Side-chain swaps in a nanobody modelled against an archaeal LEA-2 domain

A glutamate on a helical stretch marks the site, lending negative charge to a surface that continues across a hydrophobic patch to an exposed strand edge. The target is a late embryogenesis abundant protein of the LEA-2 subgroup, or a domain of it, from a Candidatus Bathyarchaeota archaeon. All structures and binding outcomes here are computed, and none has been tested experimentally.

Target: MPKFDIAEIEMPDVKYISYNITLSKTLLITFNFTNPYNAALTVKGFSGRVFCYEHKVFLGNFSLTKESVILPPRKSIALTLILNYTDVGKRHLKSYHHEEEYVYVDLGFKIDIQGVTLQGNYTNFGPVPSVVDG

Starting nanobody: QVQLQESGGGLVQPGGSLRLSCIASGRTSNIKIVGWFRQVPGKERTFVSGINTFLNIRYYVNSVKGRFTISRDRAKNTVYLQMNSLKPEDTAVYYCAARLIFETDWYWGQGTQVTVSS

Predicted starting complex, target first:
Amino acid sequence: MPKFDIAEIEMPDVKYISYNITLSKTLLITFNFTNPYNAALTVKGFSGRVFCYEHKVFLGNFSLTKESVILPPRKSIALTLILNYTDVGKRHLKSYHHEEEYVYVDLGFKIDIQGVTLQGNYTNFGPVPSVVDG
Amino acid sequence: QVQLQESGGGLVQPGGSLRLSCIASGRTSNIKIVGWFRQVPGKERTFVSGINTFLNIRYYVNSVKGRFTISRDRAKNTVYLQMNSLKPEDTAVYYCAARLIFETDWYWGQGTQVTVSS
């Protein structure tokens, strides 16, 4: 049974695809996750904090909607995240980004891959929807 | 060639804290990952926590996340493992380990005993 080398576990490549706002006003974001390994990866969570890249203001949190997902070897799959902007984050977006559908952000993230928690950051990540329902 | 020196092990009660240190010397600029493994008698060494120096990513096995924090002081070539809320099952010899870029083998320290017992 092949073992993953824990020291070689890498963050899957994560790219924005689209967003949707549900009838209950929940902001859902779809990202494409690309597994860099020739073996399947089990992911048990992906969450973090979102900051405006330009102004460094805390905007809110995100989390993966599924508790667990398997990423096929060397393949990409689309996964859905919930993006929860705080009231402060929404006011910032309305005040400084109201003419923009998207913004670039800094993310602090936590992800469980193969039973190991990875903690790190993305800088100038995006685009991410700046749409807030009013 | 990299040499590793651990310190900070000892005897503590359950719920206590310890801070392990690992000082690296030699060709330290080529280190990709520095981390900690632990071993109980009769079992293999198991990964605990590490830090990837190029990606600035910290790794924690699930049994220690939220309780242990890995950090580094680049100026001192030192990596720390802050161990809080210690449990008897954390009792082990803790080894500092380093892996250089383009290598698959680990360099190992001598080990430091951590004992959690009432």

Numbering is sequential along each chain, not by an antibody scheme. Each step alters the nanobody and is compared with the working design, the best so far, which changes only where stated.

Step 1 makes N30S in CDR1, where Asn30 has no lasting contact with the target. The variant's predicted hold is neither firmer nor looser. Ser30 also stays clear, so the position probably contributes little.

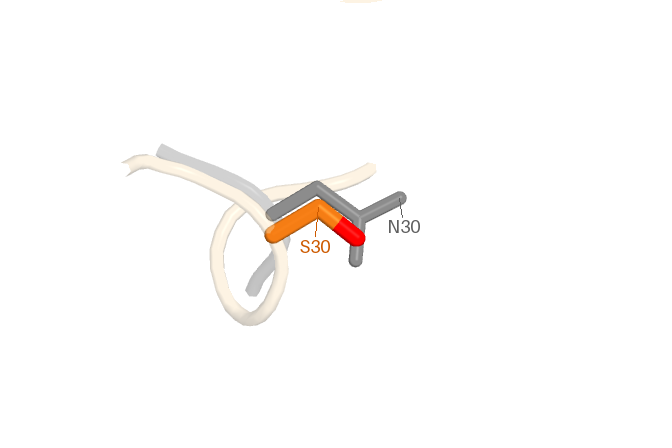
N30S, with no target residue near enough to draw; close-ups show old side chains in gray, new ones in orange and target residues in blue. Dashes in these pictures mark polar contacts in a single prediction; the description keeps to bonds found in a majority of the models.

Step 2 makes R58S/Y59F in CDR2. Arg58 pairs backbone to backbone with target Gln119, while Tyr59 hydrogen-bonds to the backbone of target Ile9 and nestles against Ile9, Val116 and Leu118. The pair is expected to weaken binding greatly. No reliable complex emerges. Phenylalanine lacks the hydrogen-bonding hydroxyl, a plausible cause, although Ser58 may share the blame.

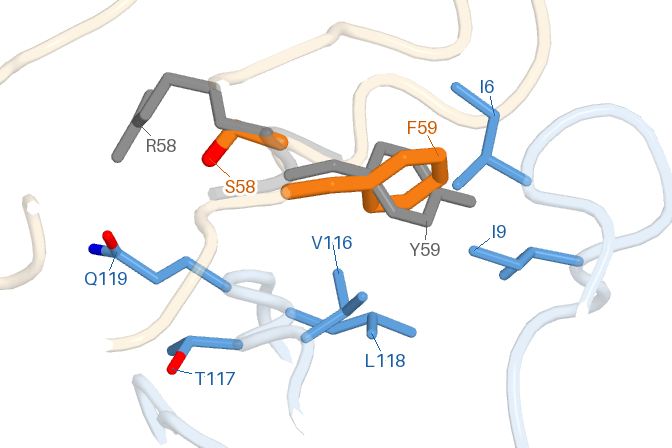
R58S/Y59F near target Ile9, Val116, Leu118 and Gln119.

Step 3 makes I57V, shortening a CDR2 side chain that rests on target Leu118. The variant is predicted to be about as effective a binder. Val57 still reaches Leu118, so the extra carbon appears dispensable.

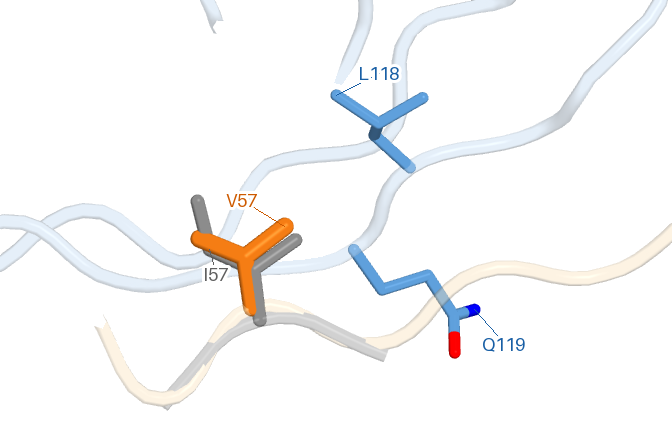
I57V beside target Leu118 and Gln119.

Step 4 makes N56L/R99N. Asn56 in CDR2 only grazes target Gln119 and Gly120, whereas Arg99 in CDR3 forms salt bridges with target Asp5 and Glu8. The modelled hold is far looser. Leu56 remains peripheral, Asn99 merely brushes target Ala7, and binder Lys32 gains a hydrogen bond to the Ala7 backbone. The lost charge pairing is the likelier cause.

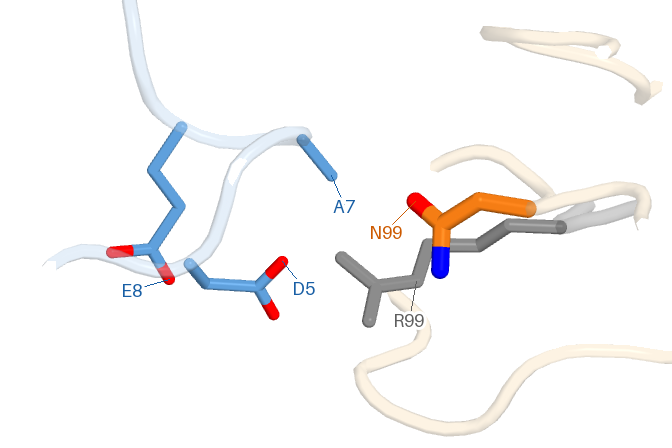
R99N near target Asp5, Ala7 and Glu8.

Step 5 makes I57T/Y59F, changing the residue on target Leu118 and the tyrosine bonded to target Ile9. Binding is expected to weaken sharply, and the nanobody cannot be placed with confidence. Suspicion again falls on the missing tyrosine hydroxyl, but polar Thr57 may also suit Leu118 poorly.

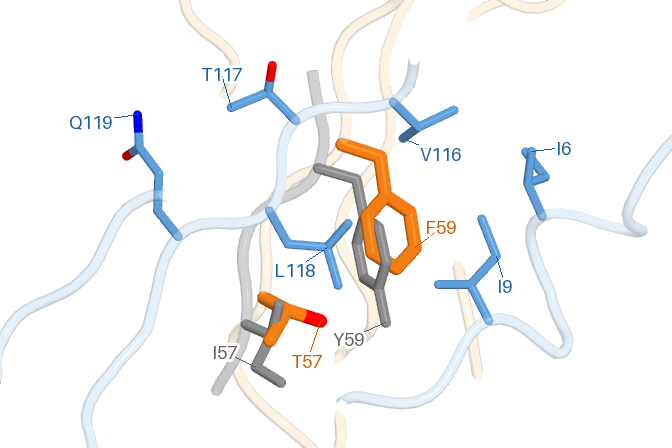
I57T/Y59F near target Ile9, Val116 and Leu118.

Step 6 makes Y59D alone, replacing the ring that lies against target Ile9, Val116 and Leu118. The variant is a much weaker predicted binder, with no dependable placement. A short, charged side chain presumably can neither cover this hydrophobic patch nor reach the Ile9 backbone.

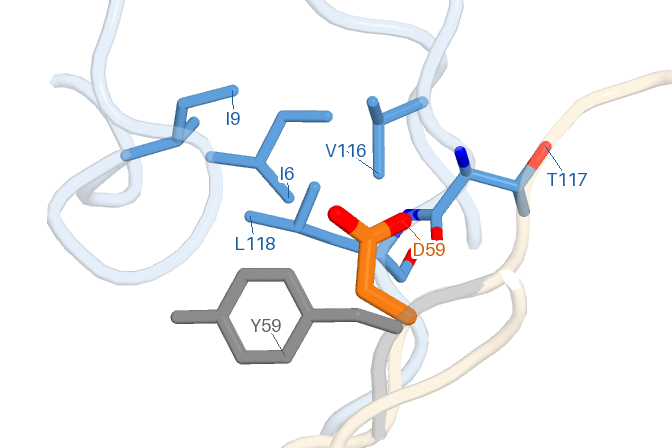
Y59D, overlaid on the earlier pose, near target Ile9, Val116 and Leu118.

Step 7 makes I33S/R99K. Ile33 in CDR1 touches target Ala7, and Arg99 bridges target Asp5 and Glu8. The computed hold is far looser, and the binding mode becomes uncertain. Serine offers less nonpolar surface, and lysine keeps the charge without arginine's broad hydrogen-bonding head; either could be responsible.

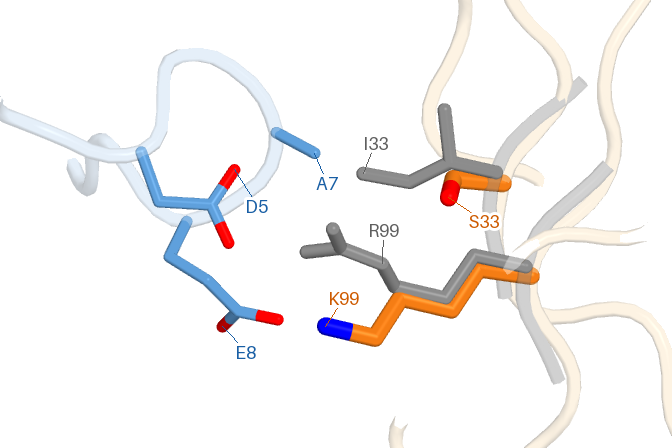
I33S/R99K, overlaid on the earlier pose, near target Asp5, Ala7 and Glu8.

Step 8 makes I57V/R99N, at the contact with target Leu118 and the salt bridges to target Asp5 and Glu8. The combination is expected to weaken binding greatly. Val57 keeps its contact, Asn99 only skims target Ala7, and binder Lys32 again bonds to that residue's backbone. Since I57V alone makes little difference, the loss points to R99N.

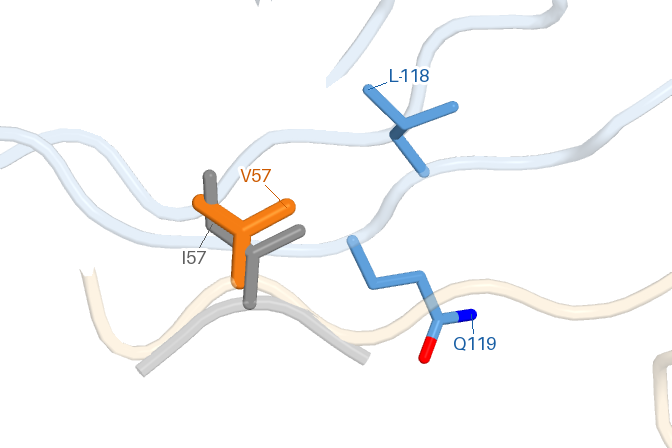
I57V beside target Leu118 and Gln119.

Step 9 makes L55S/R58L in CDR2. Leu55 has no persistent target contact, and Arg58 holds target Gln119 through its backbone. The variant is a stronger predicted binder and becomes the working design. Ser55 stays free, while Leu58 keeps the backbone bond and also leans on Gln119, which binder Tyr60 releases. Binder Phe47 and Arg99 gain packing against target Ala7 and Glu8, respectively. Leucine may fit the strand edge better, but neither swap is tested alone.

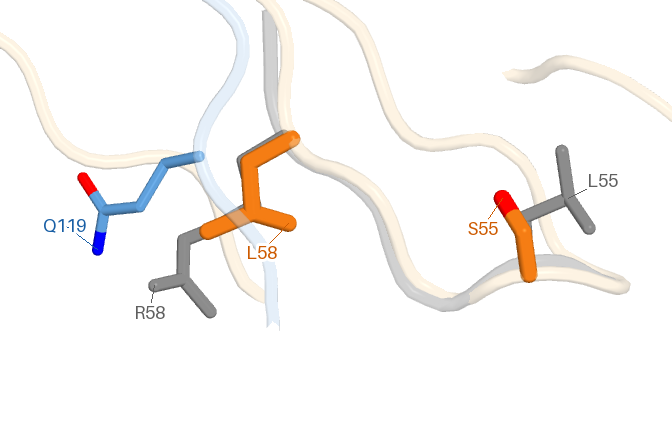
L55S/R58L with target Gln119.

Step 10 makes I33Y/L58P. Ile33 now touches target Ala7 and Glu8, and Leu58 lies along target Gln119. The predicted hold is much looser, with no convincing complex. Proline has no backbone NH and distorts strands, so it may break the pairing with Gln119; the tyrosine's share is unresolved.

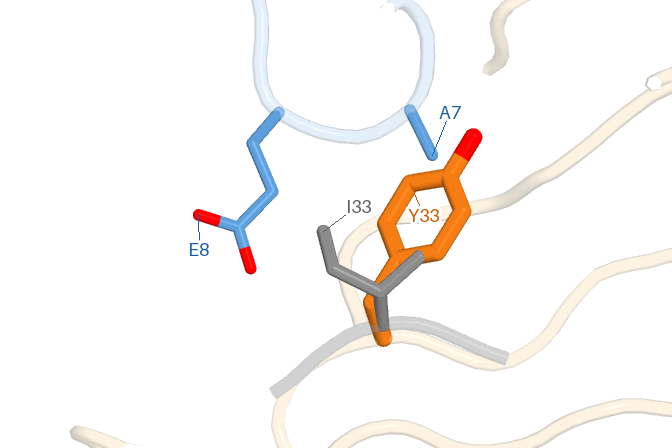
I33Y, overlaid on the earlier pose, beside target Ala7 and Glu8.

Step 11 makes W106F in CDR3, where Trp106 covers target Ala7. The swap is expected to leave binding about as it is. Phe106 hardly reaches Ala7, and binder Asn62 loses its packing against target Gly115, suggesting that both contacts are secondary.

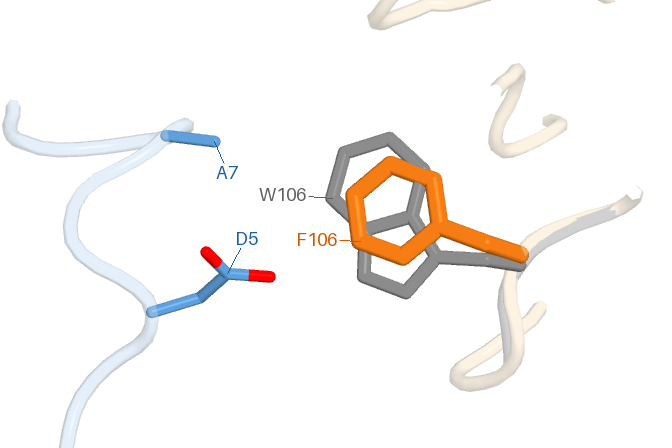
W106F near target Asp5 and Ala7.

Step 12 makes I57L, reshaping the side chain on target Leu118. The variant is modelled as a roughly equal binder. Leu57 turns to target Phe109 instead, while binder Asn62 and Arg99 lose packing against target Gly115 and Glu8. One hydrophobic neighbor apparently serves as well as another.

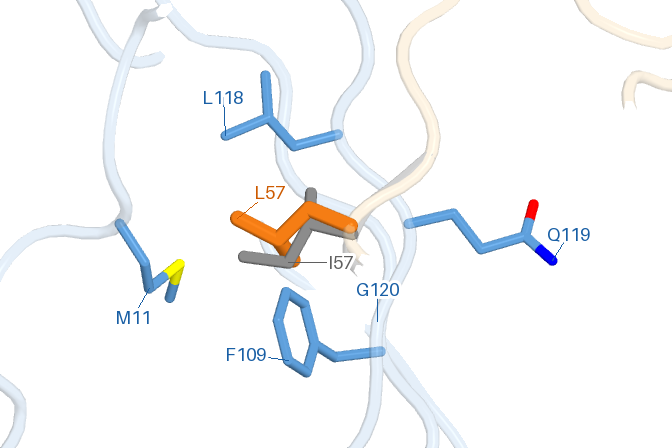
I57L among target Met11, Phe109 and Leu118.

Step 13 makes Y59M/W106D, replacing the tyrosine at target Ile9, Val116 and Leu118 and the tryptophan on target Ala7. The computed hold is looser. Met59 touches Ile9 and Leu118 without the hydrogen bond, and Asp106 makes no lasting contact. The nanobody shifts: its Ile33 and Phe37 meet target Ile6, its Phe47 trades Ala7 for Val116, and its Arg99 loses target Glu8. Methionine probably preserves some hydrophobic fit, while aspartate may be unwelcome near the acidic patch.

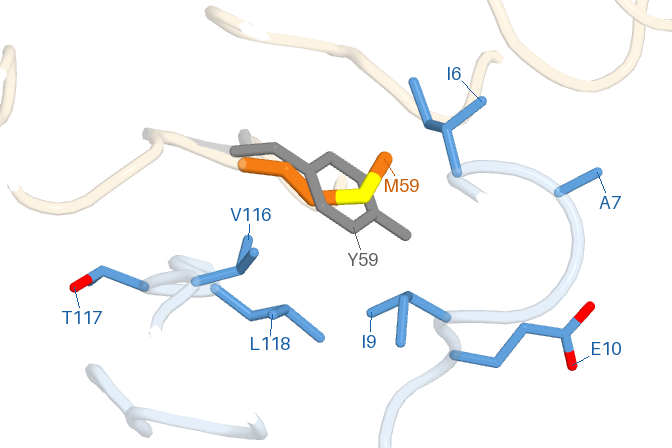
Y59M near target Ile9, Val116 and Leu118.

Step 14 makes Y59Q, exchanging the ring that covers target Ile9, Val116 and Leu118 for an amide. Binding is expected to weaken severely, and no trustworthy pose results. Glutamine can form hydrogen bonds, so that ability seems insufficient without tyrosine's reach and nonpolar bulk.

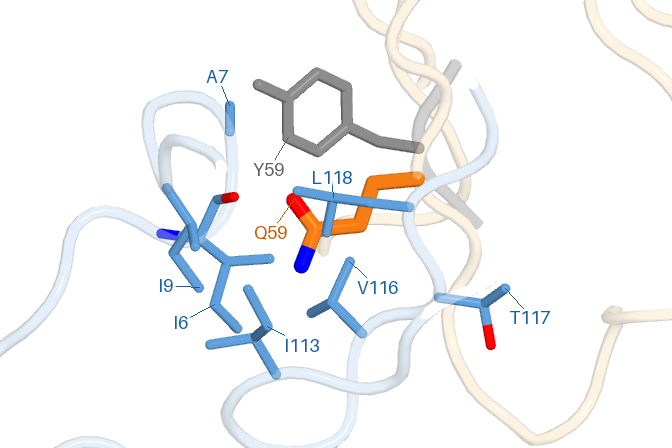
Y59Q, overlaid on the earlier pose, near target Ile9, Val116 and Leu118.

Step 15 makes I33F, where Ile33 touches target Ala7 and Glu8. The variant is predicted to bind more strongly and becomes the working design. Phe33 rests on Ala7 alone. Binder Lys32 forms a salt bridge with Glu8, as in the starting design, and binder Lys65 gains a hydrogen bond to target Thr117. Binder Arg99 moves its packing from Glu8 to Ala7, while Phe47 leaves Ala7 and Asn62 leaves target Gly115. The ring may fill the space above the small alanine better and settle its neighbors.

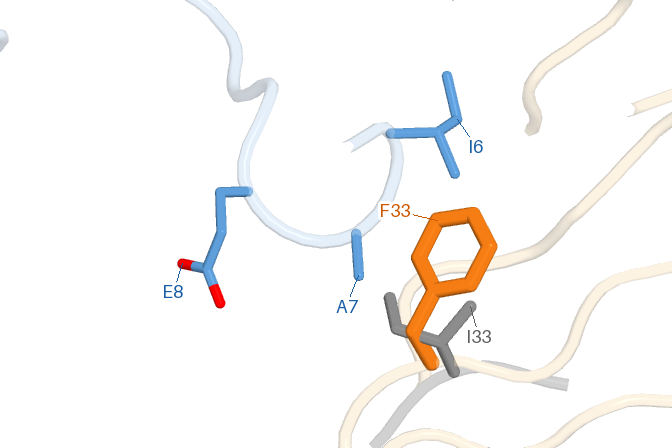
I33F near target Ile6, Ala7 and Glu8.

Step 16 makes Y59D in this new background, where Tyr59 still bonds to target Ile9 and covers the hydrophobic patch. The modelled hold is far looser, again without a reliable placement. The accumulated swaps apparently cannot offset a charge in place of the ring.

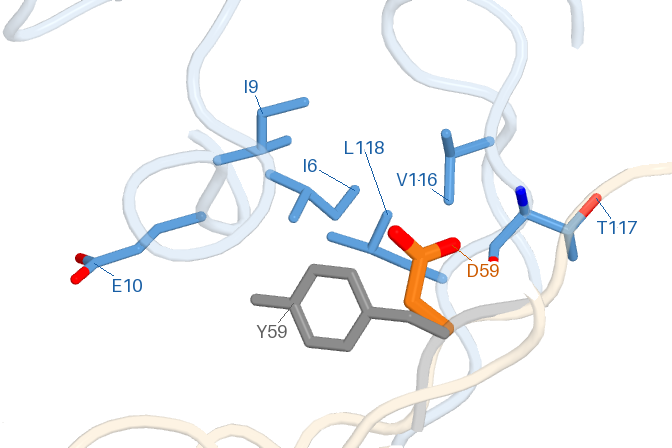
Y59D, overlaid on the earlier pose, near target Ile9, Val116 and Leu118.

Step 17 makes R99D/W106R. Arg99 bridges target Asp5 and Glu8 and touches Ala7, while Trp106 lies on target Ile6 and Ala7. The pair is expected to weaken binding. Asp99 sits close to the like-charged Asp5, and binder Lys32 loses its salt bridge to Glu8. Arg106 pairs with Asp5, which may partly compensate.

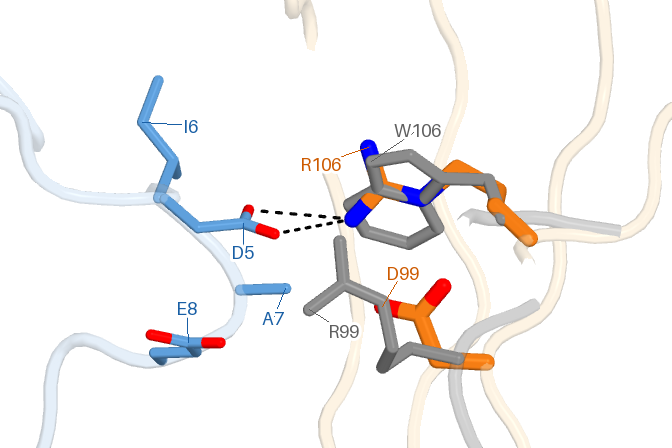
R99D/W106R near target Asp5, Ile6, Ala7 and Glu8.

Step 18 makes T104K in CDR3, where Thr104 has no consistent target contact. The variant is predicted to bind about equally well. Lys104 also finds no partner, so added positive charge seems to offer little away from the acidic residues.

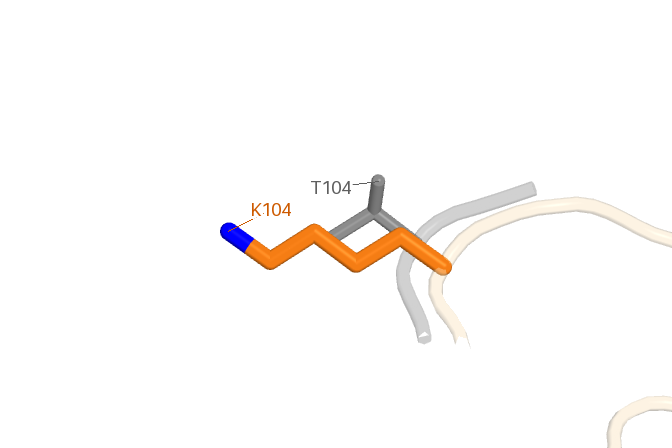
T104K, with no target residue near enough to draw.

The best design overall carries I33F/L55S/R58L. Its interface is modelled with confidence, and its predicted binding is far better than that of the starting nanobody.

Final nanobody: QVQLQESGGGLVQPGGSLRLSCIASGRTSNIKFVGWFRQVPGKERTFVSGINTFSNILYYVNSVKGRFTISRDRAKNTVYLQMNSLKPEDTAVYYCAARLIFETDWYWGQGTQVTVSS

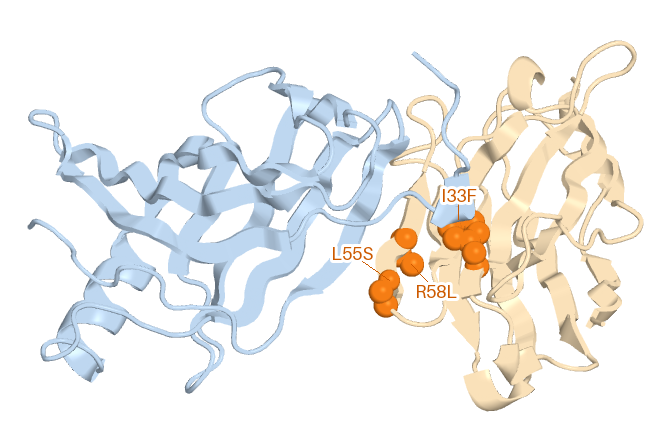
The final complex, with the target pale blue, the nanobody pale orange and side chains that differ from the start as orange spheres.

The predictions favor tyrosine at binder position 59, covering target Ile9, Val116 and Leu118 while bonding to the Ile9 backbone. They favor arginine at 99, opposite target Asp5 and Glu8, with binder Lys32 alongside, and phenylalanine at 33, over target Ala7. Binder positions 58 and 60 pair through their backbones with target Gln119 and Thr117, and the best design has leucine at 58. Binder Asn62 and Lys65 add hydrogen bonds to Thr117, and Phe47 covers target Ile6. Position 57 accepts isoleucine, valine or leucine, 106 accepts tryptophan or phenylalanine, and 30 and 104 tolerate the swaps tried. The predictions argue against short or charged replacements for Tyr59, against a neutral or acidic residue at 99 and, less directly, against proline in the paired strand.